Engineer: The target is a streptococcal protein containing a Phage-Barnase-EndoU-ColicinE5/D-RelE like nuclease 3 domain. Its sequence, possibly a single domain, is: MKYKIIGKILPYFKELVGLDSSITDVAVFEEGLKKHLVKQNHKDVLIYFDKIAEIISKPDYVGINPKEKTESMELIKRYDTNILLALKVDRKNDCYYIPTMYTVSEYKVKQRLYSGRLKKVDRLFKE

The starting design is an 86-residue minibinder: SALAALQDLLDFLAFLPRAKKNQKKRKKLRARLRAQGLTEEEIEDVEEADEEAGPPTDQFWVNFGAYFVQLVRNLRRAIEEERRQQ

Backbone model:
């Protein structure tokens, strides 16, 4: 397997979600992620695969899935639909990796935003 | 901008009727799932997958109220900044 570093988590995103962690690098195994998306019937997100680096650097929302037992982050960017990247910590390599990505409805984004699970990223950091 | 902050507040307020409707649907769904013998963890998994289901009632409303306060603060700050620029 060959992981590729494709971006870094800005300290601001960690402050928004309340993480006190030094891990910043985000790695992806592109072939494995593509195979996972096909296997999970997430073909609708494959057209956004080239956008992963942009989502990491300029998300519209950041958050933490409360059911995740290990340190994790969710990054969401709005295109024609909302694309979510799920990030998990790889403690062996001291980085984040991307096990999956998928679409999220506008209703669900608002529900999670207004309940505090998601935080809206300031315009200065997106542009 | 003050206009953007005002729009955020209006969008939040427009979401309130949907949240109340979904809270009622959530209570009915949880009651049905408990009657079928599902554990609280299993019920939470079903709710996470539901496009319309809300979070647990008490905690959601606490967080929803906190979000309202933050939107009002954002609007006030944006108005003050625009006044300073005039």
């Amino acid at each position: 397997m060959k992981y590729k570093i494709i971006g870094k988590i800005l300290p601001y995103f960690k402050e928004l979600v309340g993480l006190d962690s030094s891990i910043t690098d985000v790695a992806v195994f592109e072939e494995g992620l593509k195979k996972h998306l096909v296997k999970q019937n997430h073909k609708d997100v494959l057209i956004y695969f080239d956008k992963i680096a942009e989502i990491i650097s300029k998300p519209d929302y950041v958050g933490i899935n409360p059911k995740e037992k290990t340190e994790s982050m969710e990054l969401i960017k709005r295109y024609d639909t909302n694309i979510l990247l799920a990030l998990k910590v790889d403690r062996k390599n001291d980085c984040y990796y991307i096990p999956t990505m998928y679409t999220v409805s506008e209703y669900k984004v608002k529900q999670r935003l207004y309940s505090g699970r998601l935080k809206k990223v300031d315009r200065l950091f997106k542009e | 901008s003050a206009l953007a902050a005002l729009q955020d507040l209006l969008d939040f307020l427009a979401f309130l009727p949907r949240a109340k409707k979904n809270q009622k649907k959530r209570k009915k769904l949880r009651a049905r799932l408990r009657a079928q013998g599902l554990t609280e963890e299993e019920i939470e998994d079903v709710e996470e997958a539901d496009e319309e289901a809300g979070p647990p009632t008490d905690q959601f409303w606490v967080n929803f109220g906190a979000y309202f306060v933050q939107l009002v603060r954002n609007l006030r700050r944006a108005i003050e900044e625009e006044r300073r620029q005039q």

Where do they meet?

Analyst: Mostly along a target helix running from Tyr107 to Ser115; any residue numbered above 100 is the target's. In binder helix 1, Phe15 lies against Tyr107, Lys110, Gln111 and Tyr114, Phe12 meets Tyr114, and Arg18 and Asn22 contact Tyr107. In binder helix 3, Phe60, Asn63, Phe64 and Tyr67 cover Leu113 through Ser115. Acidic residues on binder helix 2 pair with target Lys67, Arg112 and Arg117. All structures and outcomes here are computed, with no lab measurement behind them.

Engineer: Taking that design as the baseline, is binding enhanced by R18F+D50Q+F64L?

Analyst: No, predicted binding is diminished. Binder Phe18 still rests on Tyr107 and Leu64 on Tyr114, but position 50 loses its backbone hydrogen bond to Lys108, which binder Glu51 now engages. Binder Glu48 also loses its salt bridge to Arg112. The trial doesn't isolate a culprit.

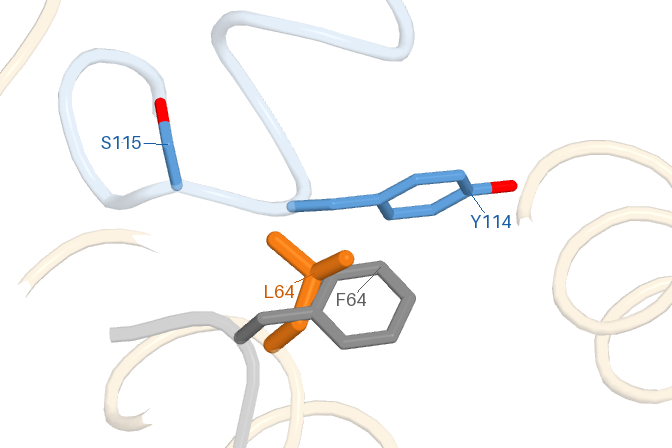
F64L beside target Tyr114 and Ser115, with the old side chain gray, the new one orange and target residues blue. Throughout, dashed lines are the polar contacts of just the one model drawn; only those that persist from model to model count as bonds in the text.

Engineer: True or false: relative to the baseline, S1A+R18Y+E47D would favor binding.

Analyst: False; modelled binding is about the same. Binder Tyr18 leans on Tyr107 as arginine did, position 1 stays out of contact, and Asp47 gives up a faint touch on Lys108. The pose shifts, and a new salt bridge from binder Glu51 to Arg112 may offset those Glu48 loses to Arg112 and Arg117.

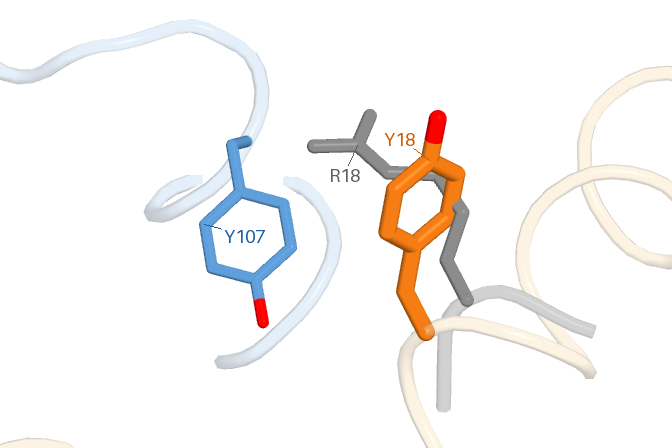
R18Y beside target Tyr107.

Engineer: If R18E+E51G were adopted, would it be worth keeping?

Analyst: Yes, predicted binding improves, and this becomes the baseline. Binder Glu18 stays against Tyr107 and adds a salt bridge to Lys110, whose charge it complements. In the binder loop, Gly51 hydrogen-bonds to Ser105 through its backbone, replacing the glutamate's bond, while Glu52 engages Ser105 and Lys108 and Ala53 settles on Tyr107. Glycine's flexibility may permit this rearrangement, though binder Glu48 loses its salt bridges. Either mutation could drive the gain.

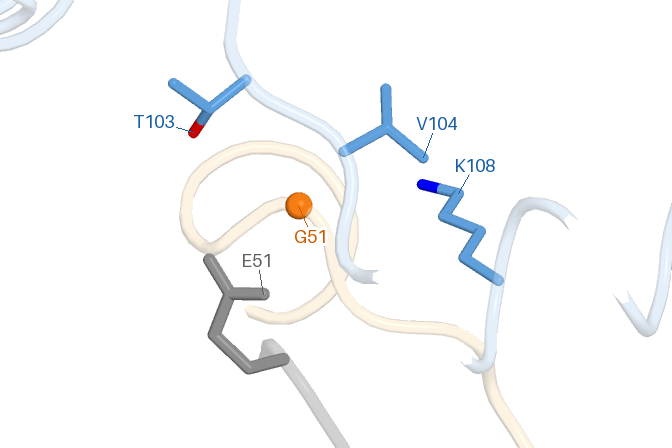
E51G near target Thr103, Val104 and Lys108, with the old binder laid onto the new pose.

Engineer: Give me a call on A53S+P55L: keep, cut, or indifferent?

Analyst: Cut; computed binding worsens. Binder Ala53 sits against Tyr107 and Lys108, whereas Ser53 only grazes target Lys67 and Arg117. Position 55 trades a light touch on Gln111 for one on Ser115. The binder moves, separating its Glu18 from Lys110 and redirecting its Gly51 from Ser105 to Arg112.

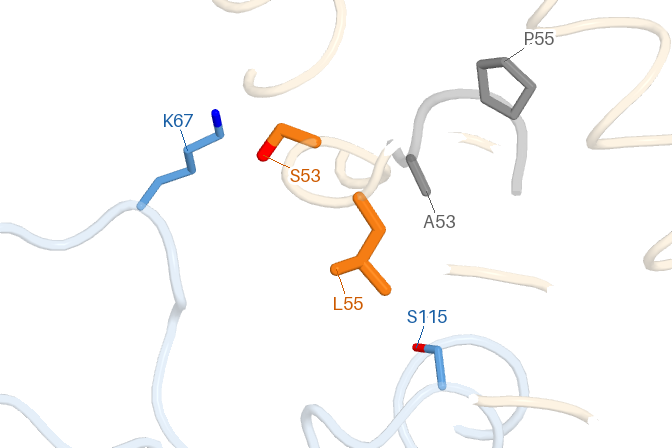
A53S+P55L near target Lys67 and Ser115, with the old binder laid onto the new pose.

Engineer: How would binding shift if the binder took on D50N+A53S+P55L?

Analyst: It is predicted to weaken. Binder position 50 has no lasting contact either way, Ser53 merely brushes Gln111, and Leu55 has no steady partner. The pose again shifts and the links to Lys110 and Ser105 go, suggesting that the shared loop mutations suit this baseline poorly.

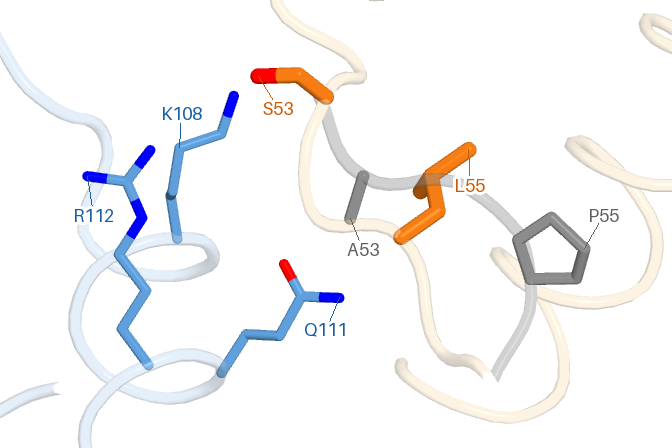
A53S+P55L near target Lys108, Gln111 and Arg112, with the old binder laid onto the new pose.

Engineer: Does binding survive E18K+F64W+Y67F intact?

Analyst: No, predicted binding weakens sharply, with no reliable pose, so explanations must come from the old contacts. Binder Lys18 would put a positive charge near Lys110, Trp64 adds bulk against Tyr114, and Phe67 removes a hydroxyl from the ring covering Leu113 and Tyr114. Any of these could contribute.

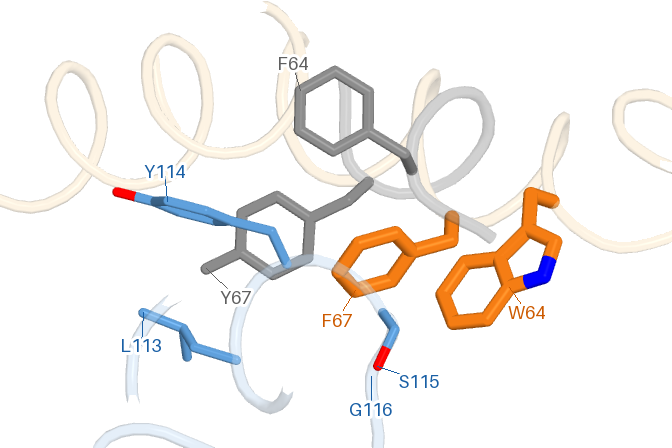
F64W+Y67F near target Leu113, Tyr114, Ser115 and Gly116, overlaid on the baseline pose.

Engineer: Is binding enhanced by the E18L+E52H+N63S variant?

Analyst: No, it is greatly diminished in the prediction, and the binder's placement is uncertain. Its Leu18 cannot form the salt bridge to Lys110, His52 replaces a glutamate bonded to Ser105 and Lys108, and Ser63 may be too short to rest on Ser115 as asparagine does.

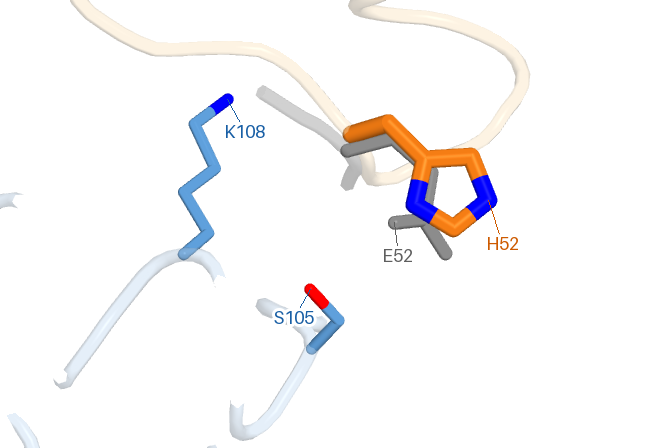
E52H near target Ser105 and Lys108, overlaid on the baseline pose.

Engineer: True or false: Q7E+N22S+P56S would favor binding.

Analyst: False; it is expected to disfavor binding strongly, and no trustworthy pose emerges. Binder Asn22 both lies against Tyr107 and hydrogen-bonds to it, a reach serine may lack. Binder Pro56 only skims Tyr107 and Gln111 but could stiffen the loop, while Gln7 has no stable target contact.

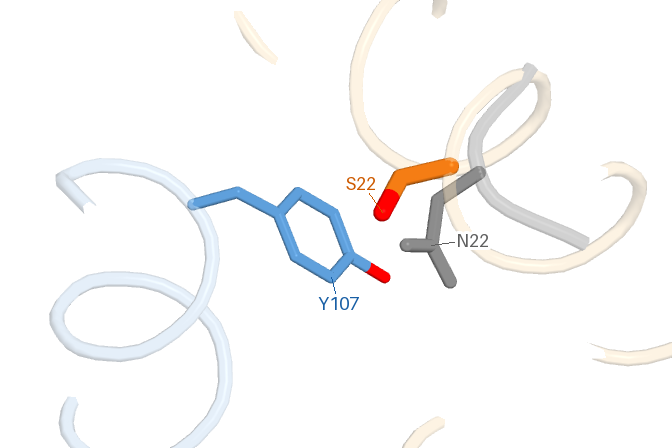
N22S beside target Tyr107, overlaid on the baseline pose.

Engineer: Would L29K+P55L+F64V be worth keeping for binding purposes?

Analyst: Yes, modelled binding improves, making this the new baseline. Binder Val64 keeps the contact with Tyr114 using a smaller hydrophobic side chain, position 55 moves its light touch from Gln111 to Ser115, and position 29 stays off the target. The contacts don't explain the gain. The pose shifts and the links from binder Glu18 to Lys110 and Gly51 to Ser105 disappear, so those appear dispensable.

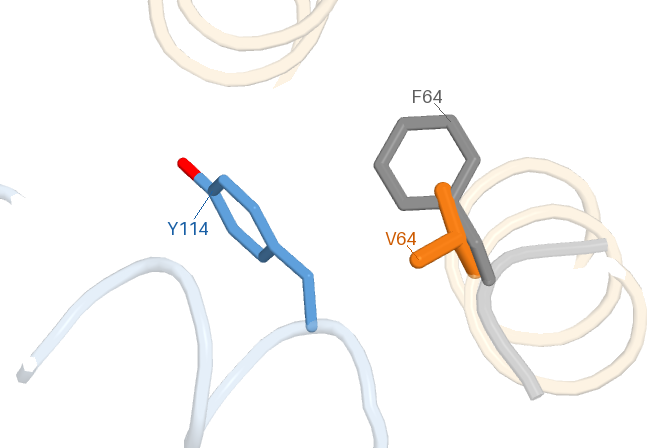
F64V beside target Tyr114.

Engineer: Keep, cut, or indifferent on Q23D+D45E?

Analyst: Indifferent; predicted binding is flat, and the baseline stays. Binder position 23 loses a marginal contact with Gln111, and position 45 has no steady partner before or after. Binder Ala53 picks up contacts with Gln111 and Arg117, without net benefit.

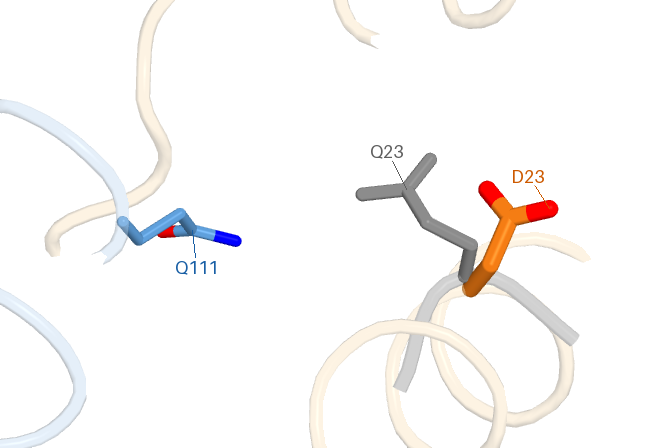
Q23D near target Gln111.

Engineer: How would binding shift with F15L+Y67F?

Analyst: It is predicted to weaken greatly, leaving no dependable pose. Binder Phe15 spans Tyr107, Lys110, Gln111 and Tyr114, and leucine probably covers that surface less well than a flat ring. Binder Tyr67, against Leu113 and Tyr114, also loses its hydroxyl, so the blame can't be divided.

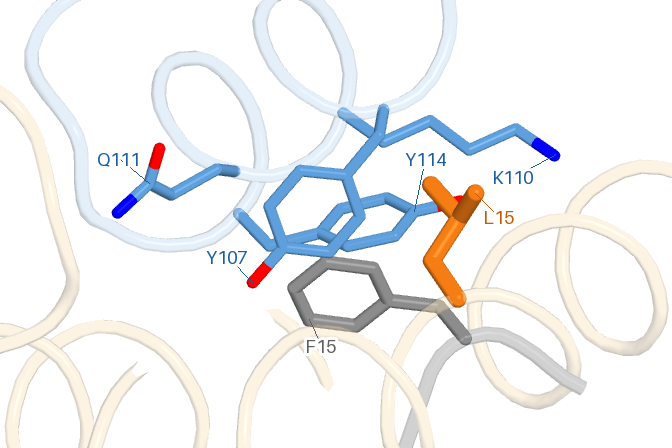
F15L among target Tyr107, Lys110, Gln111 and Tyr114, overlaid on the baseline pose.

Engineer: Does binding come through F15M+G51E+Y67F intact?

Analyst: No, computed binding falls steeply and the pose is unresolved. Binder Met15 is hydrophobic but lacks the ring. Glu51 may restrict the binder loop where glycine's backbone bonds to Lys108 and Arg112, and Y67F again complicates the reading.

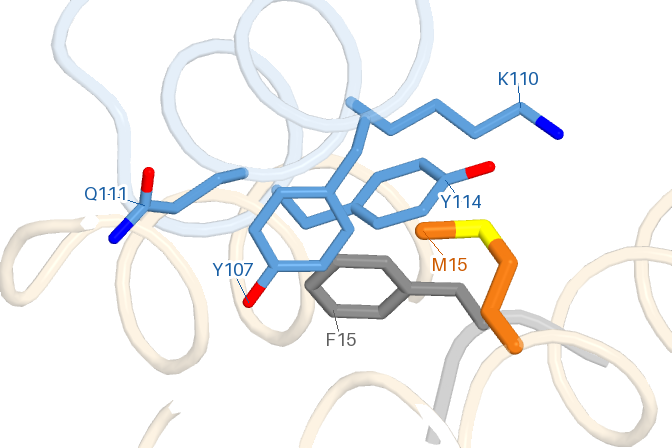
F15M among target Tyr107, Lys110, Gln111 and Tyr114, overlaid on the baseline pose.

Engineer: Does F12E+E48L enhance binding?

Analyst: No, predicted binding is much diminished, without a credible pose. Binder Phe12 lies on Tyr114, so glutamate would bring a charge into a largely hydrophobic contact, probably at a cost. Binder Leu48 also lacks the polar group with which glutamate can hydrogen-bond to target Asn65.

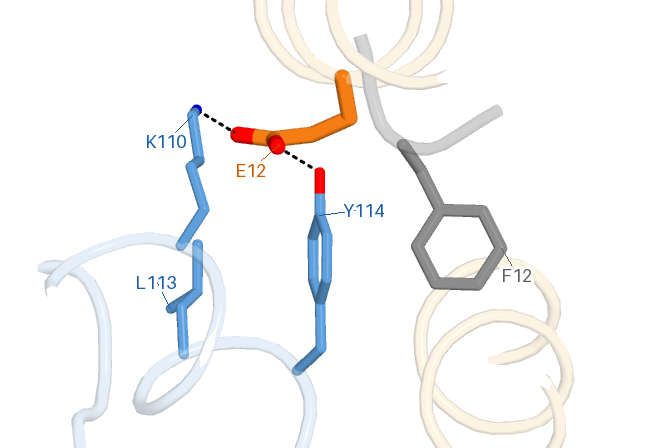
F12E near target Lys110, Leu113 and Tyr114.

Engineer: True or false: L55P+F60Y would favor binding over the baseline.

Analyst: False; it is modelled to disfavor binding. Restoring binder Pro55 removes a slight touch on Ser115. Binder Tyr60 keeps Ser115 but loses phenylalanine's contact with Gln111, perhaps to accommodate its hydroxyl. Binder Glu48 gains a salt bridge to Arg117 while approaching the like-charged target Glu74.

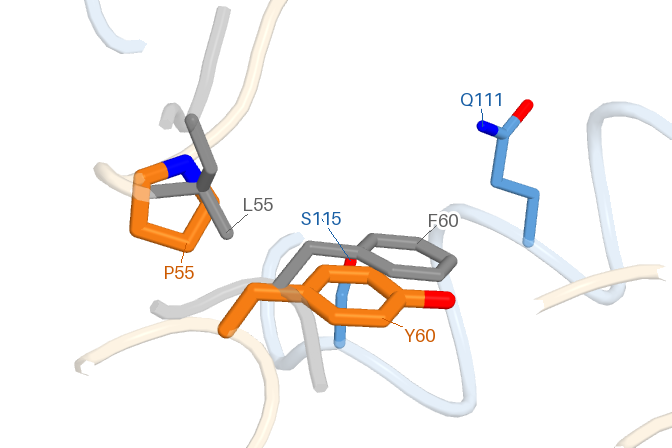
L55P+F60Y near target Gln111 and Ser115.

Engineer: If K20R+K27E+A53S were adopted, would it be worth keeping?

Analyst: Yes, predicted binding improves, and all three join the baseline. Where binder Ala53 grazes Gln111, Ser53 makes a backbone hydrogen bond to Arg117. Binder Glu48 regains salt bridges with Arg112 and Arg117, despite nearby target Glu74, while positions 20 and 27 remain out of contact. Serine can't take sole credit: alanine makes the same backbone bond in the Q23D+D45E trial, and A53S also appears in losing combinations.

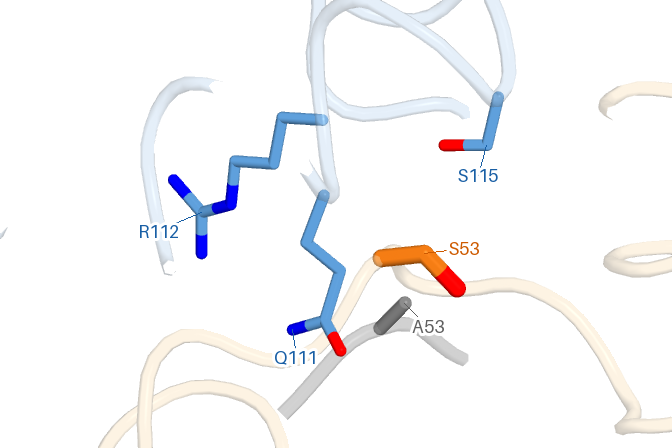
A53S near target Gln111, Arg112 and Ser115.

Engineer: What is the call on F15W+E52K+S53R: keep, cut, or indifferent?

Analyst: Cut; modelled binding worsens drastically, with no settled placement. Tryptophan may be too large for binder Phe15's place between Tyr107 and Tyr114. Binder Lys52 and Arg53 add positive charge where the loop backbone bonds to Arg112 and Arg117, which could repel them.

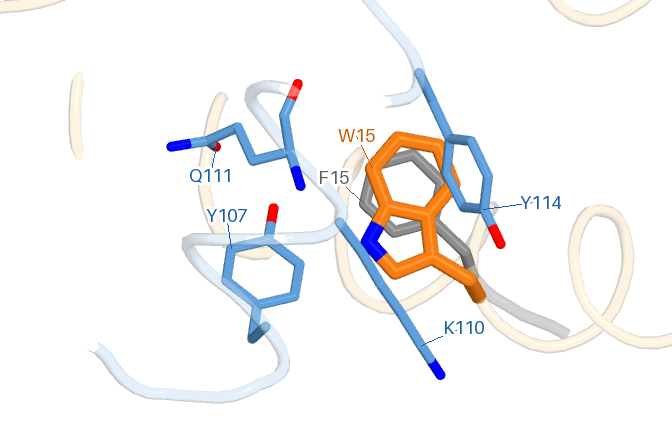
F15W among target Tyr107, Lys110, Gln111 and Tyr114, overlaid on the baseline pose.

Engineer: How would binding shift if the binder took on N22W+Y67I?

Analyst: It is expected to weaken severely, and the binder can't be placed with confidence. Its Trp22 puts a bulky ring where a small amide bonds to Tyr107. Its branched Ile67 may fail to reach across Leu113 and Tyr114 as tyrosine does.

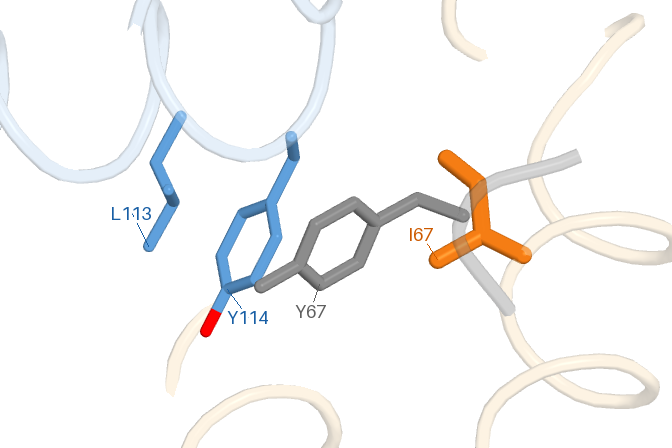
Y67I beside target Leu113 and Tyr114.

Engineer: Does binding survive F15V+A19E intact?

Analyst: No, predicted binding drops far, with no reliable pose. Valine probably leaves much of binder Phe15's space against the target helix empty. Binder Glu19 adds size and charge where alanine just reaches Tyr107.

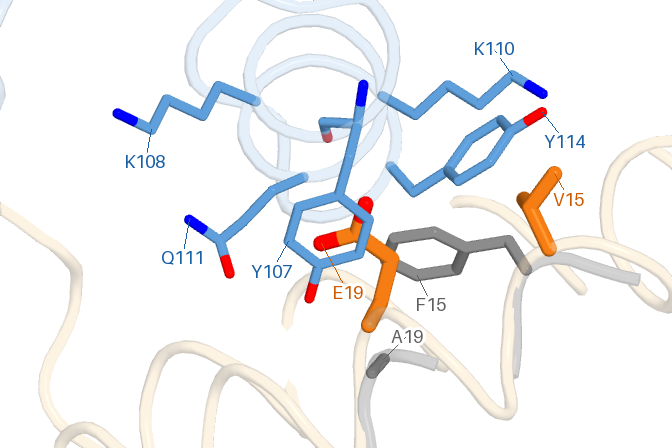
F15V+A19E near target Tyr107, Lys108, Lys110, Gln111 and Tyr114, overlaid on the baseline pose.

Engineer: Which design comes out best overall?

Analyst: The one carrying R18E+K20R+K27E+L29K+E51G+A53S+P55L+F64V. It is predicted to bind far better than the start, with a confidently modelled interface. Its sequence is: SALAALQDLLDFLAFLPEARKNQKKREKKRARLRAQGLTEEEIEDVEEADGESGLPTDQFWVNVGAYFVQLVRNLRRAIEEERRQQ

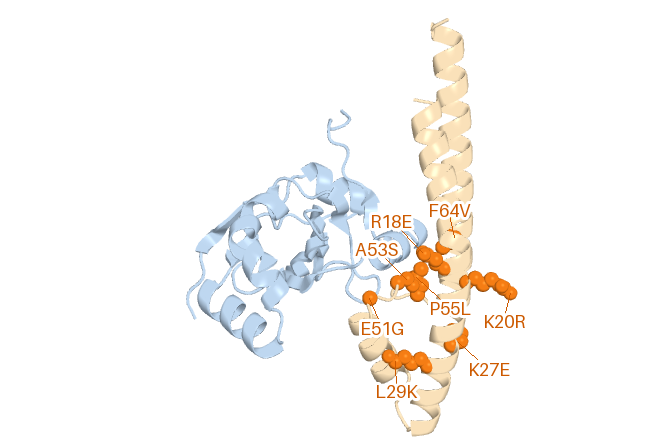
The whole final complex, with the target pale blue, the binder pale orange and side chains that differ from the start as orange spheres.

Engineer: What does this target want from a binder?

Analyst: The predictions favor hydrophobic, largely aromatic cover for its helix: binder Phe15 between Tyr107 and Tyr114, Phe12 on Tyr114, Tyr67 across Leu113 and Tyr114, and Phe60 against Gln111 and Ser115. Binder position 64 can be as small as valine, and position 18 touches Tyr107 with several kinds of side chain, glutamate in the best design. Amides supply hydrogen bonds around this patch, from binder Asn22 to Tyr107, Gln23 to Gln111 and Asn63 to the backbone of Ser115.

They also favor an acidic helix 2, with binder Glu44 and Asp45 facing target Lys67, and binder Glu48 facing Arg112 and Arg117. The binder loop of Gly51, Glu52 and Ser53 offers its backbone to Gln111, Arg112 and Arg117, so its shape may matter as much as its side chains.

The predictions disfavor every tested combination that replaces binder Phe12, Phe15, Asn22 or Tyr67, or introduces lysine or arginine at 18, 52 or 53. Those mutations always come with others, so each warning is an inference, but the favored course is to preserve those rings and that amide and avoid adding positive charge opposite this basic surface.